A nanobody against a mycobacterial DUF222 protein

Our target was a DUF222 domain-containing protein from an unclassified Mycobacterium.

Target sequence: MGITPDLNALLERLRDVAVTDDMSRDDAVAAMTCVMKLRNVIDHLAAMLTGALDRRGVAAAQGQTPRELLMALGCAPSVAERFIRVSGALPALPTLAAHAADGAISGEHVDAIVKGINHIQARAPGPVDEAARFAQVTDLLG

Starting nanobody, numbered sequentially along the chain: QVQLVESGGGLVQAGGSLRLSCAASGSVSGIAYRGWYRQAPGKQRELVAAITATGTINYADSVKGRFTLSRDNAKNTVYLQMNSLKPEDTAVYYCNVITDEEYWGQGTQVTVSS

Every structure and binding outcome here was predicted by computation, and none was measured.

From what the model said, arginine in place of the binder's Thr56, in CDR2, together with threonine in place of Asn96, in CDR3, likely diminished binding greatly. Thr56 had only grazed the target's Asp54 and Arg55, whereas arginine formed a salt bridge with the first and leaned on the second. But position 96 lost its hold on target Thr65, and contacts with target Ala60 and Arg85 slipped elsewhere. A new salt bridge was no guarantee of a better interface, and the starting design remained the running best.

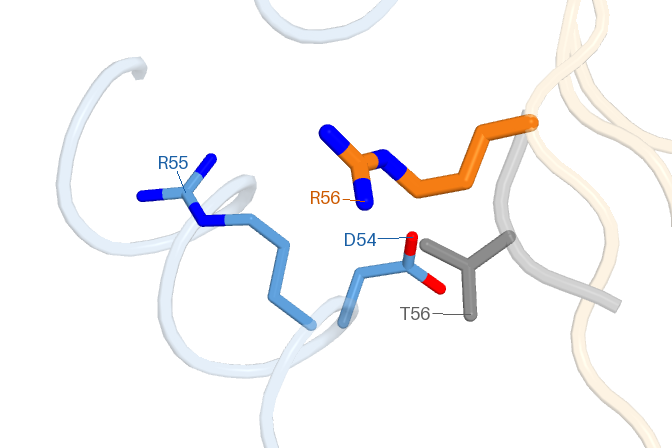
Arginine in place of Thr56 beside target Asp54 and Arg55, with the old side chain gray, the new one orange and the target's residues blue. These views use one predicted model apiece and draw its polar contacts as dashes; the discussion ignores those that don't recur across predictions.

Due to glutamine in place of Glu102, in CDR3, the predicted interaction was undermined. Glutamine kept the hydrogen bonds to target Thr65 and Glu81, but being neutral, it gave up the salt bridge with target Arg67. In this setting, that bridge seemed worth more than relief from the like charge of nearby target Glu68, although binder Asn96 also came away from Thr65.

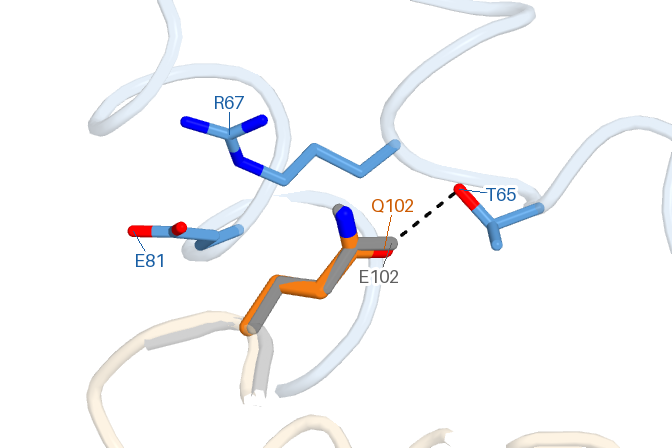
Glutamine in place of Glu102, with target Thr65, Arg67 and Glu81.

With arginine in place of Thr54, in CDR2, the modelled binder plausibly bound the target worse. Threonine had rested against target Gly51, while the long, charged arginine reached to target Pro91. Binder Asn58 left target Ala60 and binder Ile98 left target Pro66, suggesting that accommodating arginine disturbed the wider fit.

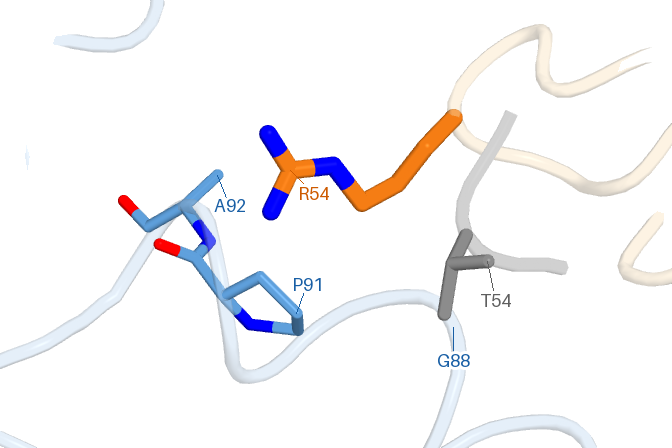
Arginine in place of Thr54, with the old binder laid onto the new pose near target Gly88, Pro91 and Ala92.

Basically, lysine in place of Ala32, in CDR1, and phenylalanine in place of Ile98, in CDR3, pushed predicted binding sharply downward. Alanine had sat against target Arg85, and isoleucine against target Pro66 and Ile84. The variant could not be placed reliably on the target, so repulsion between lysine and arginine, or crowding by the aromatic ring, remained guesses.

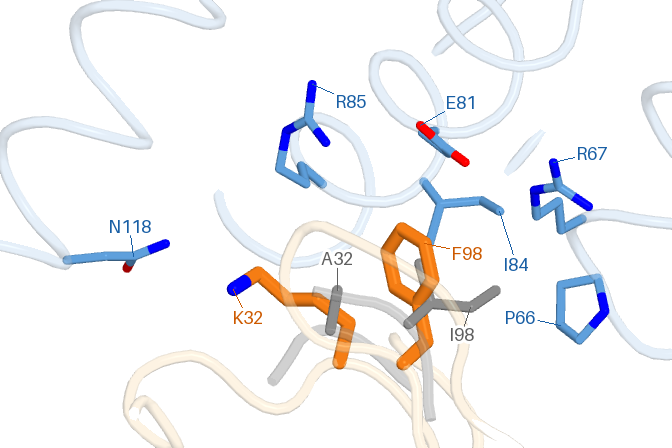
Lysine in place of Ala32 and phenylalanine in place of Ile98, with target residues including Pro66, Ile84 and Arg85.

Here histidine in place of Tyr33, in CDR1, raised predicted binding. Both rings lay against target Pro66, and the smaller one may have fitted more comfortably. The contacts did not really explain the gain, since binder Tyr37 lost a hydrogen bond to the backbone of target Gln64 and binder Asn96 lost contact with target Thr65. This variant became the running best, carrying His33 forward.

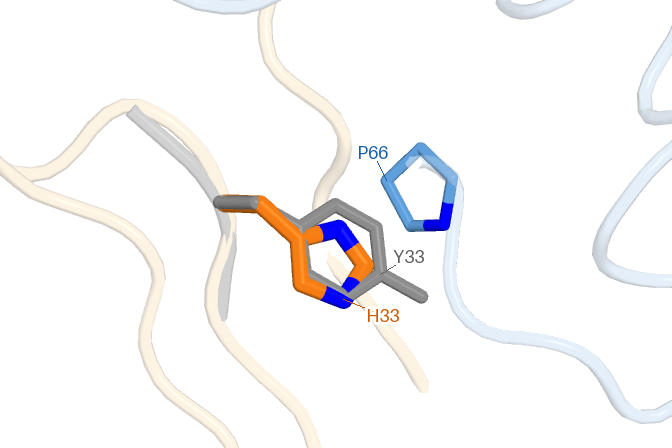
Histidine in place of Tyr33, with target Pro66.

The variant with isoleucine in place of Thr56 and glycine in place of Asn58, both in CDR2, was predicted to be strongly affinity-lowering. Before, Thr56 had skimmed target Asp54 and Arg55, and Asn58 had rested on target Ala60. Afterward, no trustworthy bound arrangement emerged. Glycine removes a side chain and loosens the backbone, but neither mutation could be singled out.

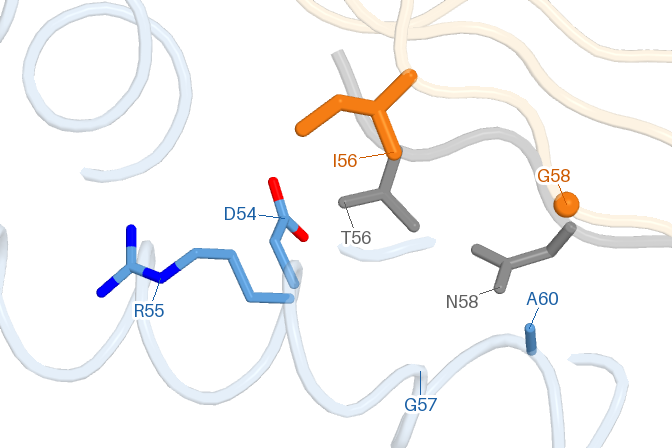
Isoleucine in place of Thr56 and glycine in place of Asn58, laid onto the earlier design's pose near target Asp54, Arg55, Gly57 and Ala60.

According to the model, leucine in place of Asn58, with glutamine in place of Glu102, likely had little effect on binding. Position 58 moved from target Ala60 to Gly57, and the salt bridge to target Arg67 disappeared again. Meanwhile, the binder's framework residues Tyr37 and Arg45 gained hydrogen bonds to the target backbone at Gln64 and Gly63, respectively. These may have offset the missing bridge, but neither mutation was kept.

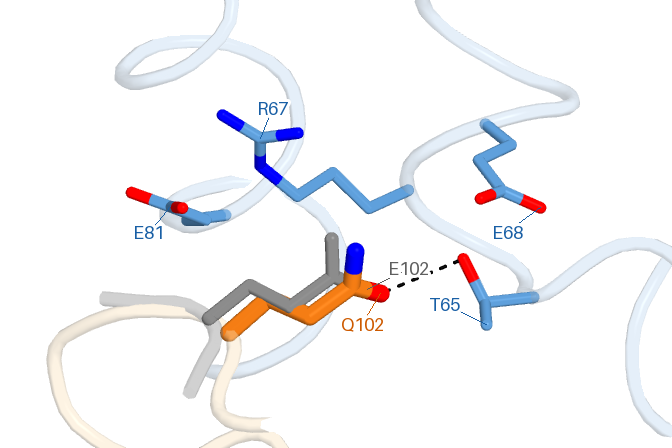
Glutamine in place of Glu102, with target Thr65, Arg67, Glu68 and Glu81.

Due to valine in place of Ile98, the modelled interaction was severely undermined. Isoleucine had pressed against both Pro66 and Ile84 of the target, while valine hardly reached Ile84. The two side chains differ by just one methylene group, so this hydrophobic patch apparently needed the full reach of isoleucine.

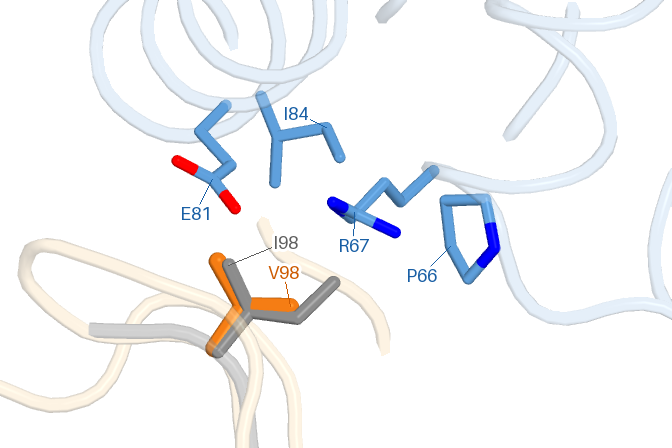
Valine in place of Ile98, with target Pro66, Arg67, Glu81 and Ile84.

With alanine in place of Thr99, in CDR3, the binder was expected to bind about the same. This position hydrogen-bonded to target Arg85 through its own backbone, which alanine could do as well as threonine. The side chain seemed to matter little, and the running best stood.

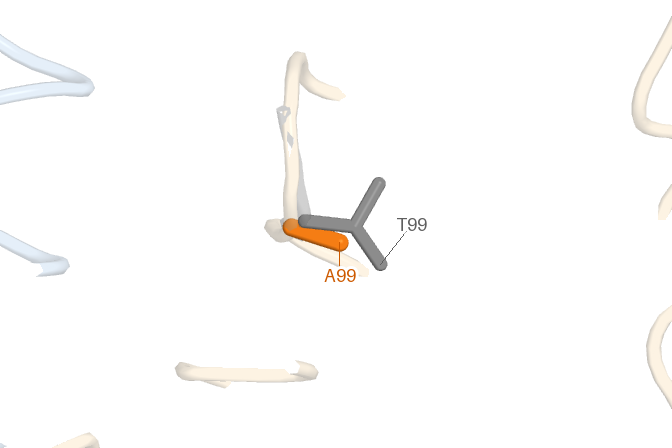
Alanine in place of Thr99, with no target residue near enough to be drawn.

Put simply, glutamine in place of Asn58 and lysine in place of Asp100, in CDR3, pushed predicted binding far downward. Glutamine traded the contact with target Ala60 for a hydrogen bond to the backbone of target Asp54. Lysine kept the backbone hydrogen bond to target Arg85, but turned a negative charge positive near that arginine. Repulsion was a reasonable suspicion, though this pair alone could not establish it.

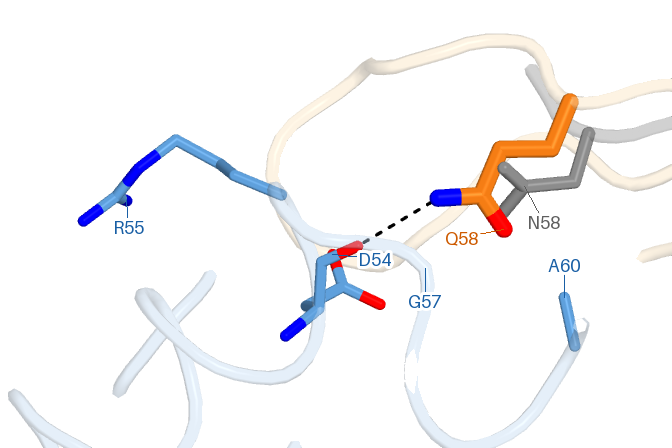
Glutamine in place of Asn58, with target Asp54, Arg55, Gly57 and Ala60.

Here proline in place of Gly30, in CDR1, and serine in place of Thr99 kept computed binding about steady. Proline settled against target Asn118, which glycine had only brushed, and serine preserved the backbone bond to target Arg85. Binder Ala53 lost contact with target Ile84, perhaps cancelling any gain. Neither mutation was carried forward.

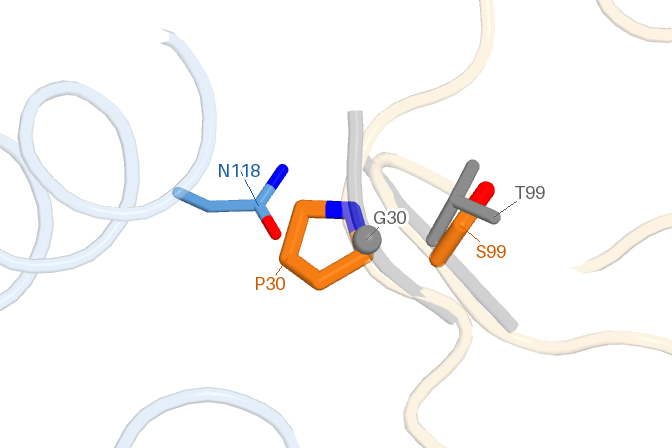
Proline in place of Gly30 and serine in place of Thr99, with target Asn118.

The variant with aspartate in place of Thr99 and asparagine in place of Glu101, both in CDR3, was predicted to be affinity-lowering. The backbone bond from position 99 to target Arg85 survived. Position 101, once faintly in touch with target Glu81 and Arg85, now grazed only Glu81. Such small differences did not account for the decline.

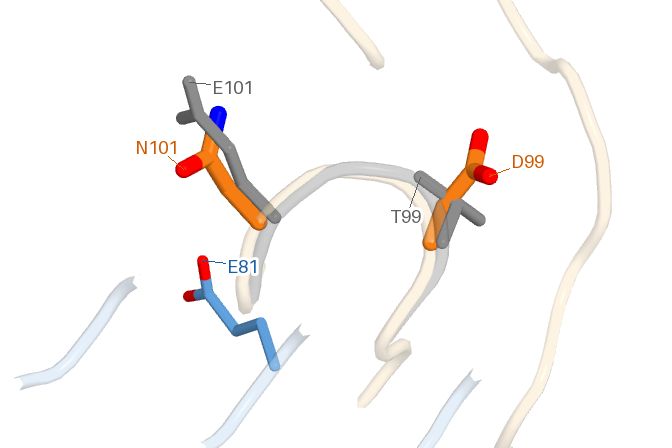
Aspartate in place of Thr99 and asparagine in place of Glu101, with target Glu81.

From what the model said, serine in place of Asp100 likely diminished binding. The backbone hydrogen bond to target Arg85 remained, so the contacts offered no direct explanation. Aspartate's negative charge may have helped near that arginine even without a salt bridge, which would also fit the earlier variant containing lysine here.

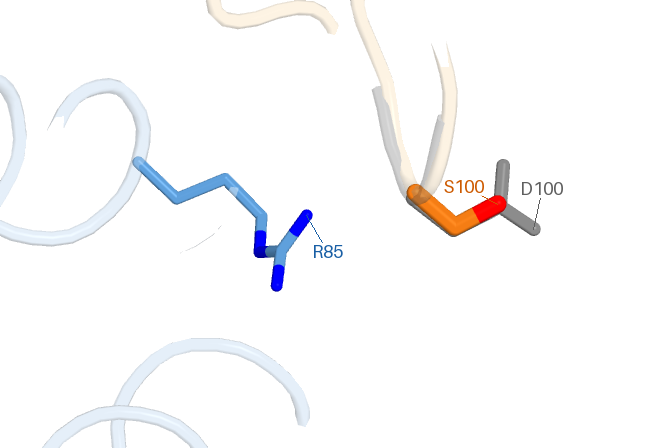
Serine in place of Asp100, with target Arg85.

Due to glutamine in place of Asn58, together with arginine in place of Glu101, the predicted interaction was reinforced. The longer amide again left target Ala60 and hydrogen-bonded to the backbone of target Asp54. Arginine, like glutamate before it, only skirted target Glu81 and Arg85, although its charge may have suited Glu81. Neither mutation was tested alone, and both went forward in the new running best.

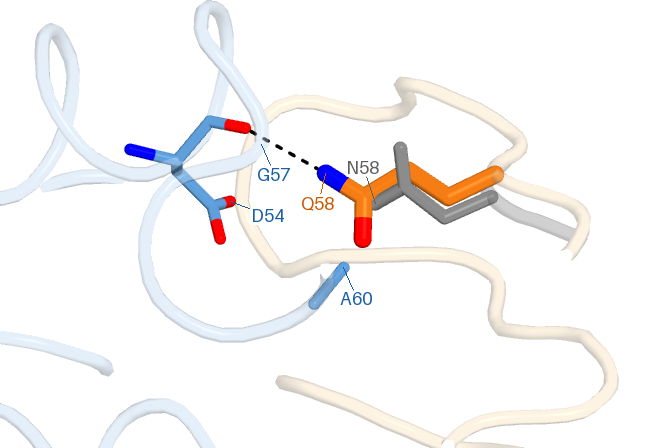
Glutamine in place of Asn58, with target Asp54, Gly57 and Ala60.

With threonine in place of Ala32 and tryptophan in place of Thr54, the modelled binder plausibly bound much worse. In the running best, binder Thr54 nestled against target Gly51, Asp54 and Arg55, hydrogen-bonding to the aspartate through both side chain and backbone. Tryptophan spread to target Ser87 and Pro91 but lost those bonds. Position 32 still met target Arg85, yet binder Ile98 left target Ile84 and binder Asp100 lost its bond to Arg85, as though the added bulk had displaced CDR3.

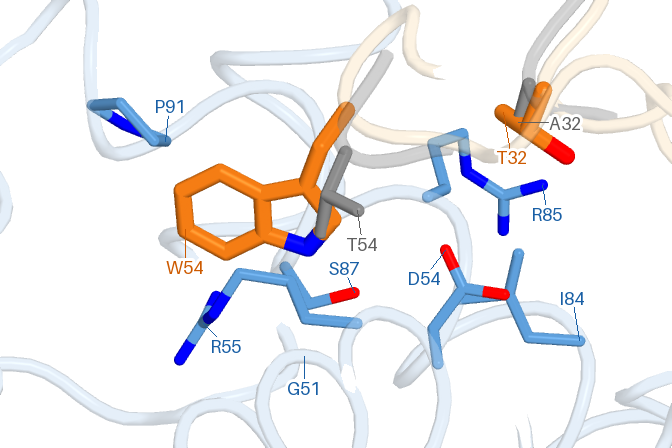
Threonine in place of Ala32 and tryptophan in place of Thr54, with target residues including Gly51, Asp54, Arg85 and Pro91.

Basically, glutamate in place of Ala53 and serine in place of Thr54, both in CDR2, drove predicted binding steeply downward. Alanine had rested on target Ile84 and threonine had gripped target Asp54, but neither replacement held a lasting contact. Binder Thr52 also lost its hydrogen bond to that aspartate. A charge beside hydrophobic Ile84, the loss of threonine's methyl group, or both may have unseated the loop.

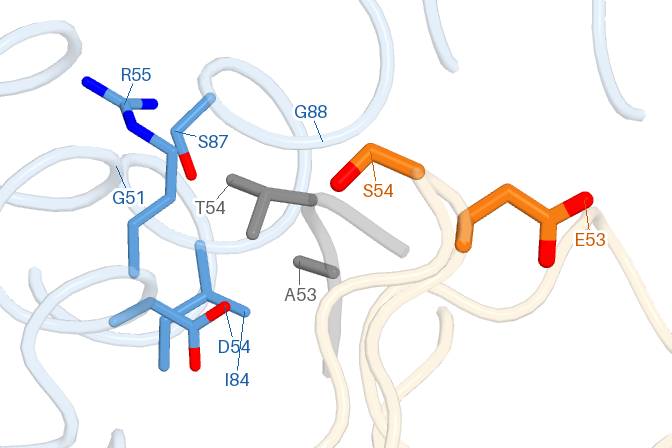
Glutamate in place of Ala53 and serine in place of Thr54, with target residues including Gly51, Asp54, Arg55 and Ile84.

Here asparagine in place of Gly30 and glutamine in place of Arg101 lowered predicted binding greatly. Asparagine turned a glancing contact with target Asn118 into a hydrogen bond and also met target Lys115, while glutamine only brushed target Glu81. Elsewhere, binder Thr54 lost its close fit against target Gly51 and Asp54, and binder Ile98 left target Ile84. Gains at the edge seemed to come at the expense of the centre.

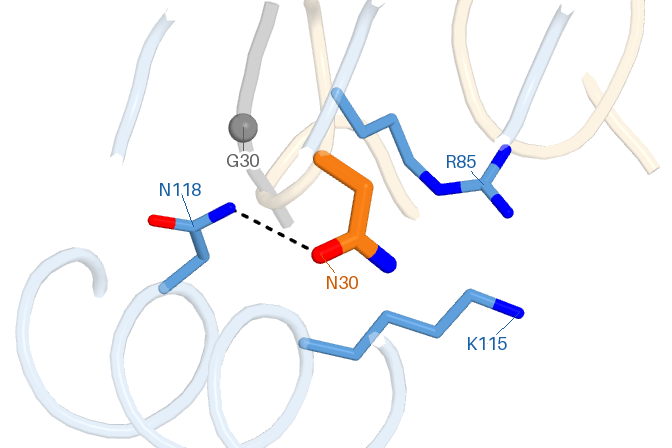
Asparagine in place of Gly30, with target Arg85, Lys115 and Asn118.

The variant with asparagine in place of Ser29, in CDR1, and leucine in place of Thr54 was predicted to be roughly affinity-preserving. Serine had lain against target Asn118, whereas asparagine only skimmed target Asn118, His119 and Ala122. Leucine stayed against target Gly51 and Arg55 without the hydrogen bonds to target Asp54, suggesting that nonpolar contact could stand in for them. The running best was unchanged.

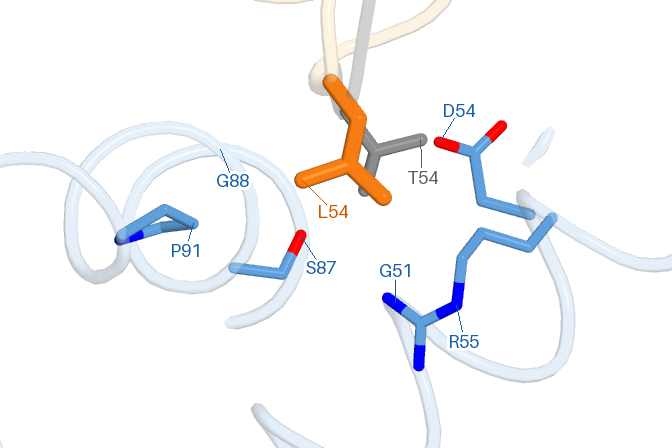
Leucine in place of Thr54, with target residues including Gly51, Asp54 and Arg55.

The best design overall therefore carried histidine in place of Tyr33, glutamine in place of Asn58 and arginine in place of Glu101. It was predicted to bind better than the starting nanobody, with a confidently modelled interface.

Final sequence: QVQLVESGGGLVQAGGSLRLSCAASGSVSGIAHRGWYRQAPGKQRELVAAITATGTIQYADSVKGRFTLSRDNAKNTVYLQMNSLKPEDTAVYYCNVITDREYWGQGTQVTVSS

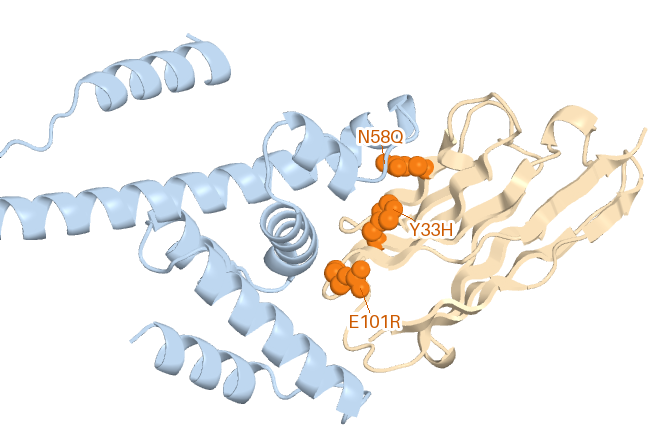
The whole final complex, with the target pale blue, the binder pale orange and the changed side chains His33, Gln58 and Arg101 as orange spheres.

So what did this target want from a binder? In CDR3, the predictions favored isoleucine at 98 to span target Pro66 and Ile84, aspartate at 100 near target Arg85, and glutamate at 102 against target Thr65 and Arg67, although glutamine there was tolerated alongside Leu58. Position 99 worked through its backbone and accepted small neutral side chains. The predictions also favored histidine at 33 against target Pro66, and the binder's Gln58 and Arg101 as a pair. Its framework residues Tyr37, Arg45, Leu47 and Trp104 lined the target's stretch from Ala60 to Glu68, but were never varied.

At binder position 54, the predictions favored threonine, tolerated leucine in one pairing and disfavored arginine. They also argued against shortening Ile98 or removing the charge of Asp100. Variants with larger side chains at 32 or 53, or with tryptophan or serine at 54, fared poorly, though always with two mutations at once. Above all, the predictions favored keeping the binder seated on target Pro66 and Ile84 over collecting new contacts around the edges.